Substitutions in a minibinder against a Megasphaera phage transcriptional regulator

The starting design was a 67-residue minibinder that laid its second helix across a helical face of a phage transcriptional regulator from Megasphaera. All structures and outcomes here were computed, and none was measured at the bench.

Target sequence: MSIVQGHNDYVLIITNYLLNYVAFTDYIKDMEMRIDDITWTLDEEPVPKVPALSGAGGCGGGDGTSPQESDYLRHEQLKDERKRLQQNVKDIKTRMDRLAKCFHELDETDQKILEIYYIDGAKSWEWTAKMVNASTSFCFKHGKGALQELANRYFGLRAMPIQTRFVFID

Starting binder: SEERRLQFLEAAAEADDVDFVRIGALVYSHLVEKAGGQSEAERAEVRRLRDRFAGHPELRALFESML

Predicted complex (target, then binder):
């Protein structure tokens, strides 16, 4: 239980990136599929490039929106949604790629420990130790050190423990 | 599942990191859409996050859109 939450706990942030890694990668896949579906729909349903049509739509008895104007608005809404999804995917991918780069710079044993315990979600130091052929004490110690090292690589100087450096907070 | 979504919201609140909260909210919103709705416990956490990040207009708007 943490009493103080207002000063970015970089190890906690990194831990949550790892625990939710699969959720982030699943989001990317789902959104890429949705982007592809929108692109396919746009390619199959050509509409006029210009939104304005004659006032003949008023004869339809509706709210004044012609079928071609309605198709144009729907088409533009799809383009806007695709653009939003592309931006979201790019942002999440950029962060996940940075995390992966930093992760792969860790010692290979530490990578395996973090993968099993956090990414795969075993959440058992006994199981993790069995899988990497080490003691539970070794895995616990090295796992915690690996989280700190990962945070240091991802966030830089601001993530380092205060007792190991002098920090000007302001 | 609701439990998974709640754990995600709780992680966002504990981390107090704007970048994690922003991308996490996008993922959460998608999970809610797939589930077809939110529980009252989830809505309570979203309100707490909205208020906590009220100084970030993009985040505030994002959380308000979920309520």
């Amino acid at each position: 239980m943490s009493i103080v939450q207002g000063h970015n706990d970089y190890v906690l942030i990194i831990t949550n990136y790892l625990l939710n890694y699969v959720a982030f990668t699943d989001y990317i896949k789902d959104m890429e599929m949705r982007i592809d579906d929108i692109t396919w729909t746009l390619d199959e349903e050509p509409v006029p490039k210009v939104p304005a049509l004659s006032g003949a739509g008023g004869c339809g008895g509706g709210d004044g929106t012609s079928p071609q104007e309605s198709d144009y608005l729907r088409h533009e809404q799809l383009k806007d949604e695709r653009k939003r999804l592309q931006q979201n995917v790019k942002d999440i991918k950029t962060r996940m790629d940075r995390l992966a780069k930093c992760f792969h710079e860790l010692d290979e044993t530490d990578q395996k420990i973090l993968e099993i315990y956090y990414i795969d979600g075993a959440k058992s130091w006994e199981w993790t130790a069995k899988m990497v052929n080490a003691s539970t004490s070794f895995c616990f110690k090295h796992g915690k050190g690996a989280l700190q090292e990962l945070a240091n690589r991802y966030f830089g100087l601001r993530a380092m423990p205060i007792q190991t450096r002098f920090v000007f907070i302001d | 599942s609701e439990e998974r979504r709640l754990q995600f919201l709780e992680a966002a609140a504990e981390a107090d990191d704007v970048d994690f909260v922003r991308i996490g909210a996008l993922v959460y919103s998608h999970l809610v859409e797939k589930a077809g709705g939110q529980s009252e416990a989830e809505r309570a956490e979203v309100r707490r996050l909205r208020d906590r990040f009220a100084g970030h207009p993009e985040l505030r708007a994002l959380f308000e859109s979920m309520l």

The binder's F20, I23 and V27 formed a hydrophobic ridge over target Y17, F24, Y27 and I92, with binder L26 alongside on target N88. Salt bridges flanked it, joining binder D19, R22 and K34 to target R95, D91 and D30, respectively. Binder H30 also hydrogen-bonded to that D30. Outside helix 2, binder F8 and D17 reached the target as well.

The first mutant was R4→Q, at a helix 1 arginine with no stable target contact. It ranked about level with the start, which remained the current lead. The glutamine found no partner either, probably explaining why the charge mattered little.

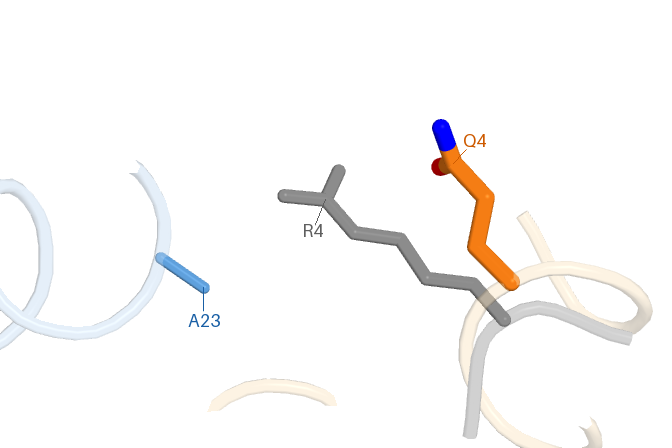
R4→Q near target A23, with the old side chain gray, the new one orange and target residues blue. The close-ups each come from a single predicted structure, whose polar contacts are dashed; the text follows the consensus of the predictions, so the two can differ.

G24→T added a side chain in helix 2 where glycine had only grazed target F24. The ranking hardly moved, and glycine stayed. Threonine likewise just brushed the ring, and a new contact between binder F20 and target I13 brought no evident benefit.

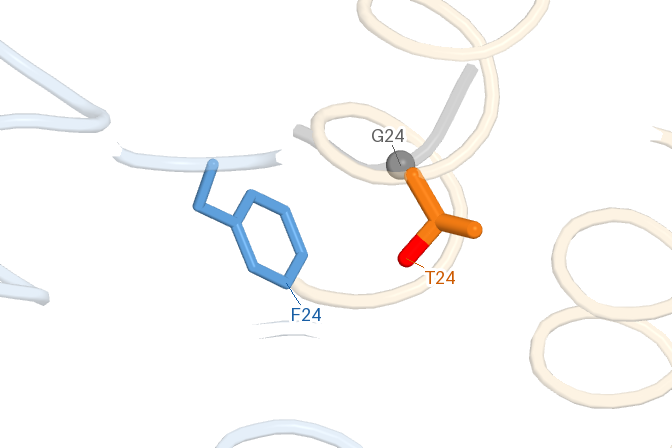
G24→T beside target F24.

V27→Y replaced the helix 2 valine that sat against target F24 and Y27. This mutant ranked lower. The tyrosine kept both partners and added target A23, so the contacts alone did not explain the drop. Perhaps the site suited a compact side chain better than a bulky ring.

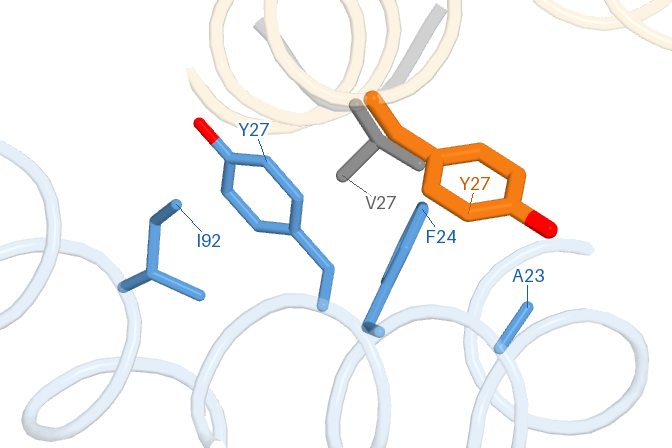
Binder V27→Y among target A23, F24, Y27 and I92.

In the loop before helix 2, D17→V changed an aspartate that rested on target I13. It was expected neither to help nor to hurt, and was not kept. The binder shifted, with valine meeting target V4 and binder D16 reaching target Y10 and F155. Those gains may have been offset as binder F8 and F20 left target F24.

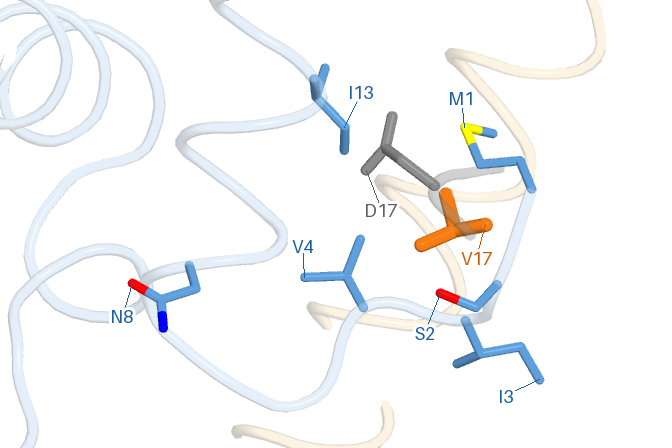
D17→V with target V4, N8 and I13.

D19→E lengthened the helix 2 acid that lay against target R95 and formed a salt bridge with it. The mutant ranked higher and became the current lead. Glutamate preserved the bridge, while binder Q7 gained hydrogen bonds to target K123 and the backbone of target L19. Binder F8 left target N20 and F24, and binder I23 left target Y17. The extra methylene may have let the charge pair hold while helix 1 settled differently.

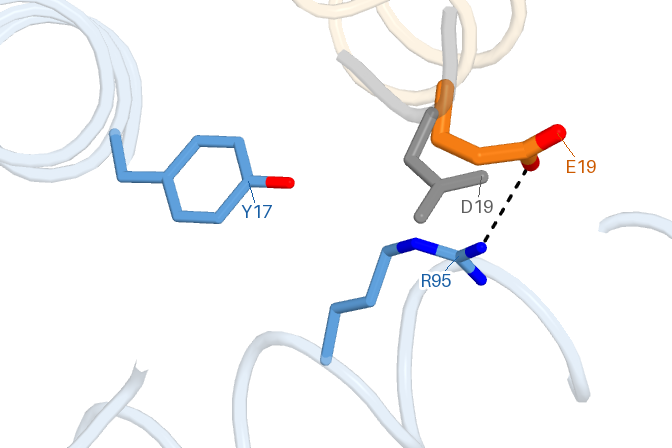
D19→E with target Y17 and R95.

Next came R4→Q/I23→L. In the current lead, the arginine touched target V22, and the isoleucine, in helix 2, touched target F24 and I92. The pair ranked higher and was carried forward with E19. Q4 now lay against target A23, and L23 against target D91, I92 and R95. Leucine branches farther from the backbone, which may have suited I92 and the aliphatic parts of its charged neighbours. R4→Q had been neutral alone, but in a different background, so neither substitution could take sole credit.

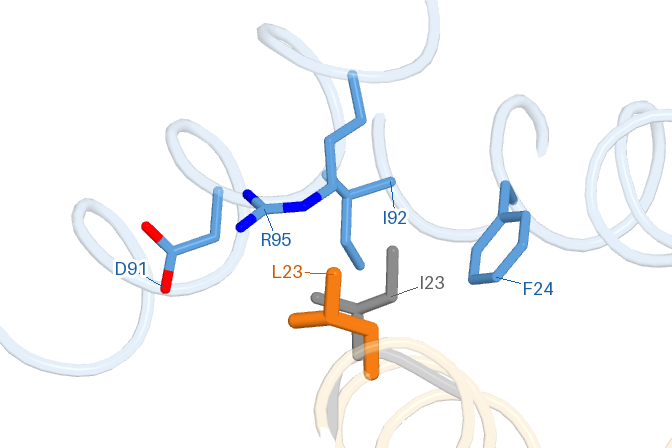
I23→L among target F24, D91, I92 and R95.

A15→I enlarged a loop alanine that lightly touched target L12 and N16. The substitution was expected to hurt. Isoleucine did engage target L12 and I13, but binder Q4, Q7 and F20 lost their contacts with target A23, L19 and N20, respectively. Bulk in the loop may have disturbed the seating farther along.

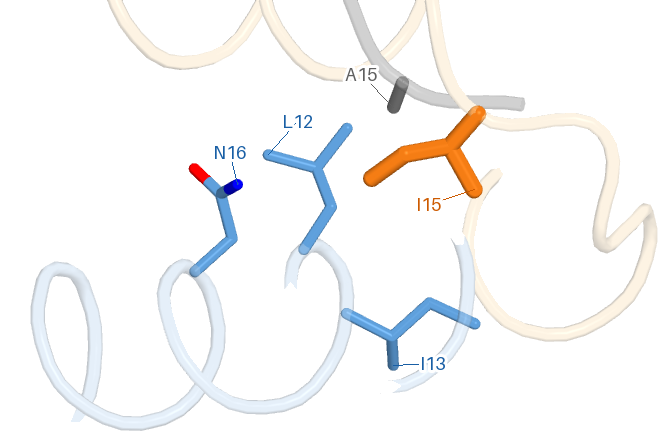
A15→I with target L12, I13 and N16.

L26→A trimmed the helix 2 leucine that leaned on target N88. The mutant ranked far lower. Alanine scarcely reached target N88 or Y27, and the binder moved. Although its partner was polar, the leucine apparently supplied a close fit that helped position the helix.

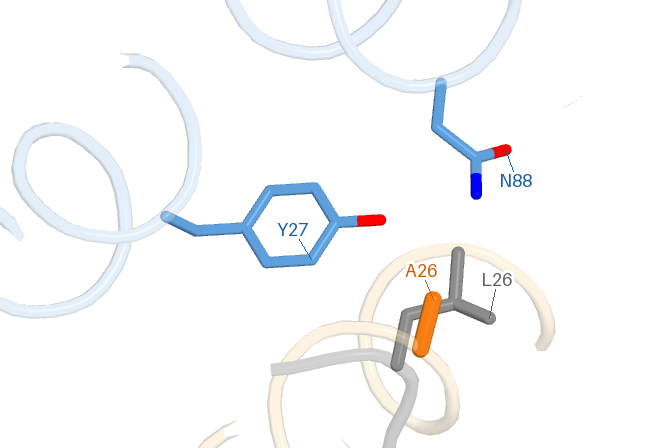
L26→A beside target Y27 and N88.

F20→L/L26→A combined that truncation opposite target N88 with a change to the helix 2 phenylalanine, which covered target N16, Y17, N20 and F24. This too fell far below the current lead. The binder shifted, and its L20 touched only target I13 and Y17, while A26 again made little contact. Since L26→A had been so costly alone, the share due to F20→L was unclear.

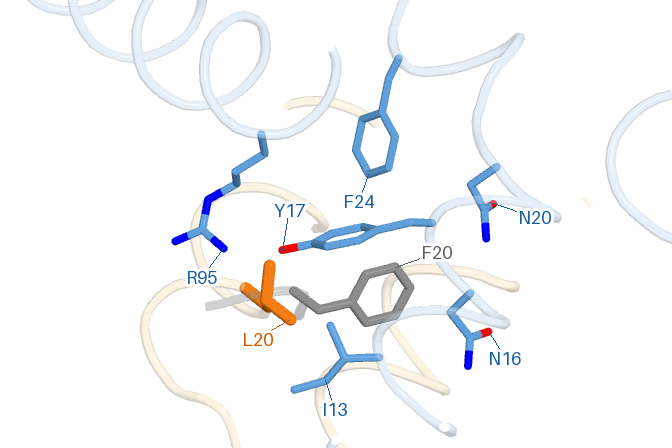
F20→L with target I13, N16, Y17, N20 and F24.

Q4→M/E10→Q altered helix 1, where the glutamine rested on target A23 and the glutamate had no lasting partner. Together they were expected to hurt badly. Neither new side chain held on to the target, and binder Q7 lost target L19 and K123. Helix 1 may have been less well seated, through either substitution or both.

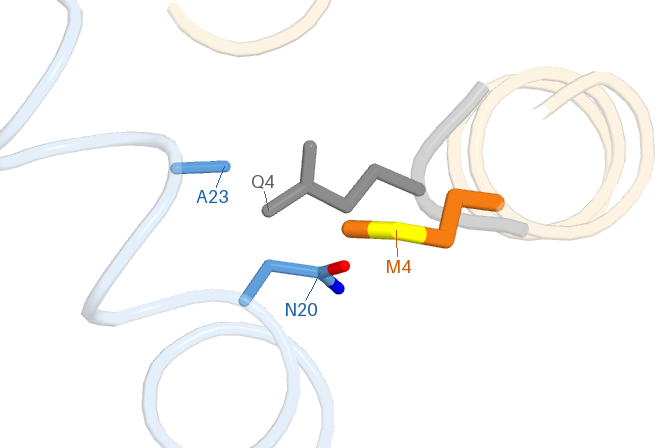
Q4→M near target N20 and A23, with the old binder laid onto the new pose.

G24→I returned to the glycine that skimmed target F24. It ranked lower. Isoleucine made fuller contact with the ring, but binder Q4 and Q7 lost their partners, and binder F8 moved onto target N20 and A23. Given that threonine had been tolerated in the starting design, there seemed to be room for a modest side chain, with a larger one displacing helix 1.

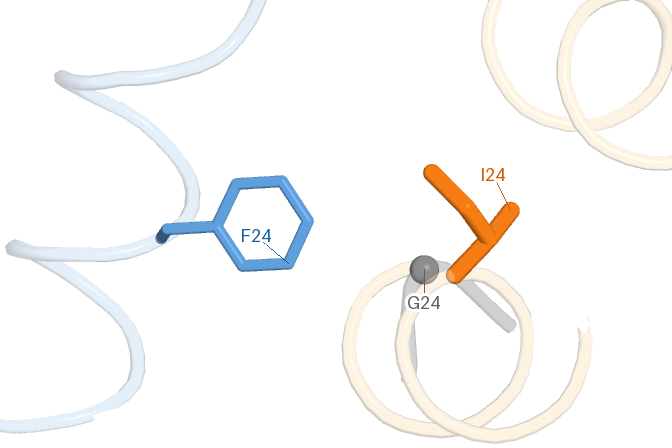
G24→I beside target F24.

E19→Q/E33→Q neutralized two helix 2 acids, the first paired with target R95 and the second only brushing target R34. The result ranked far lower. In a shifted pose, Q19 still lay against R95 and hydrogen-bonded to target D91, while Q33 had no steady contact. Loss of the salt bridge was the likeliest cause, though neither substitution was tried alone.

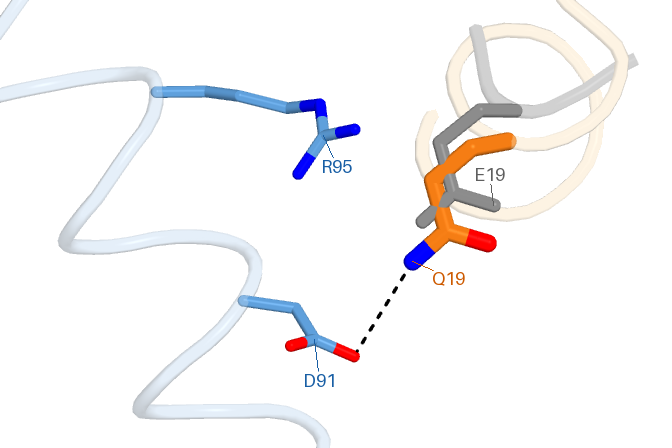
E19→Q with target D91 and R95, the old binder overlaid on the new pose.

L31→H replaced a helix 2 leucine that made no consistent contact with the target. This was expected to hurt. Histidine reached target A23 and hydrogen-bonded to its backbone, but binder Q4 lost that same alanine, and binder E19 lost its salt bridge to target R95. The new bond apparently did not repay those losses.

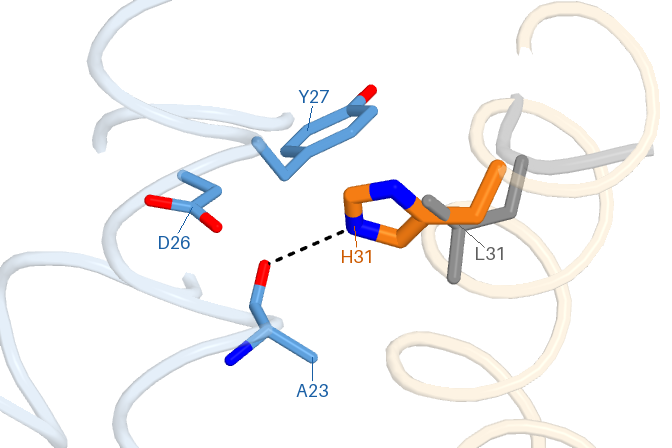
L31→H with target A23, D26 and Y27.

D17→L/F20→V changed both the loop aspartate on target I13 and the ring spanning target N16, Y17, N20 and F24. The mutant ranked much lower. The binder slid, leaving L17 only glancing off target I13, V20 on target I13 and Y17, and Q4 and Q7 without their former partners. Valine probably could not fill the ring's place, although the loop substitution may have contributed.

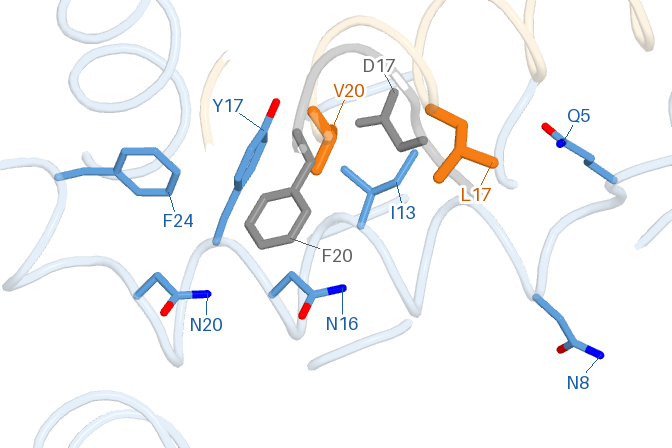
D17→L/F20→V with target I13, N16, Y17, N20 and F24.

R5→L removed a helix 1 arginine that had no persistent target partner. The ranking was essentially unchanged, and the current lead stood. The binder repositioned so that leucine lay against target N20, with its backbone hydrogen-bonded there. Binder Q4 gained hydrogen bonds to target L19 and N20, perhaps compensating as binder Q7 lost target L19 and K123.

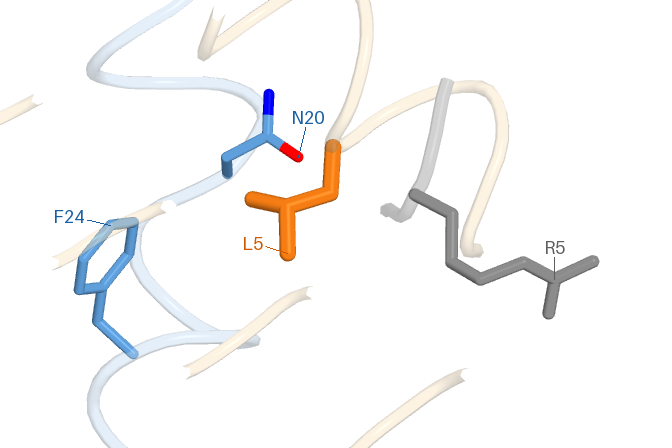
R5→L near target N20 and F24, with the old binder superimposed on the new pose.

E14→V/A15→Q lay where helix 1 ran into the loop. Both original residues had grazed target L12, and the alanine also target N16. The pair was expected to hurt considerably. V14 stayed marginal and Q15 met target I13, while binder F20 lost target N20 and F24. As with A15→I, a larger residue at 15 may have unsettled the phenylalanine, but an effect of the valine could not be excluded.

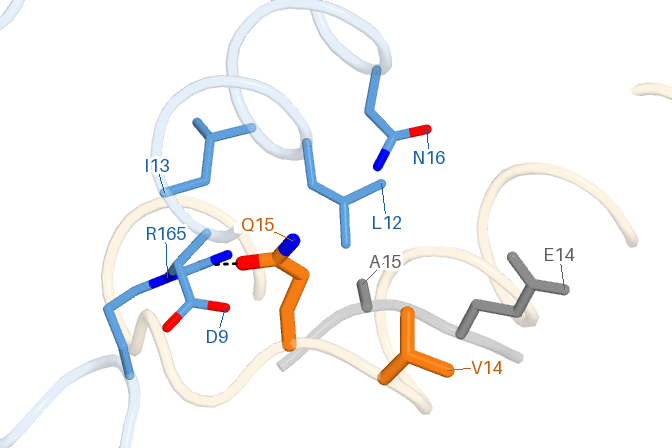
E14→V/A15→Q with target D9, L12, I13, N16 and R165.

The best design overall was R4→Q/D19→E/I23→L, which ranked far higher than the start and had a confidently predicted interface.

Final binder: SEEQRLQFLEAAAEADDVEFVRLGALVYSHLVEKAGGQSEAERAEVRRLRDRFAGHPELRALFESML

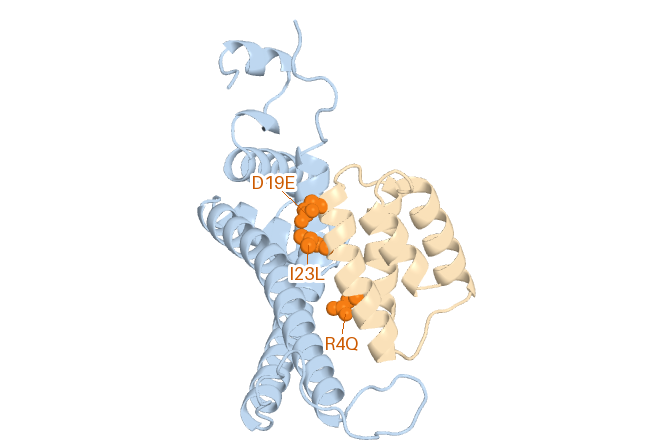
The final complex, with the target pale blue, the binder pale orange and the side chains changed by R4→Q/D19→E/I23→L as orange spheres.

Against this target, the predictions favored an interface carried by the binder's helix 2. Its hydrophobic centre had an aromatic ring at 20 over target N16, Y17, N20 and F24, leucine at 23 against target I92, leucine at 26 on target N88, and a compact valine at 27 against target A23, F24 and Y27. The evidence for 20 and 23 came only from paired substitutions. At binder position 19, glutamate was preferred to aspartate opposite target R95. Binder R22 paired with target D91, and binder H30 and K34 with target D30, though these were never varied. On helix 1, glutamines at 4 and 7 reached target A23, L19 and K123, but another arrangement of that helix ranked about as well.

The predictions argued against cutting binder 26 down to alanine and, less directly, against shrinking 20 or neutralizing 19. They also disfavored bulky residues at 15, 24 and 27, and histidine at 31. Each of those additions gained local contact yet ranked lower, so a new contact was best judged together with its effect on the rest of the interface.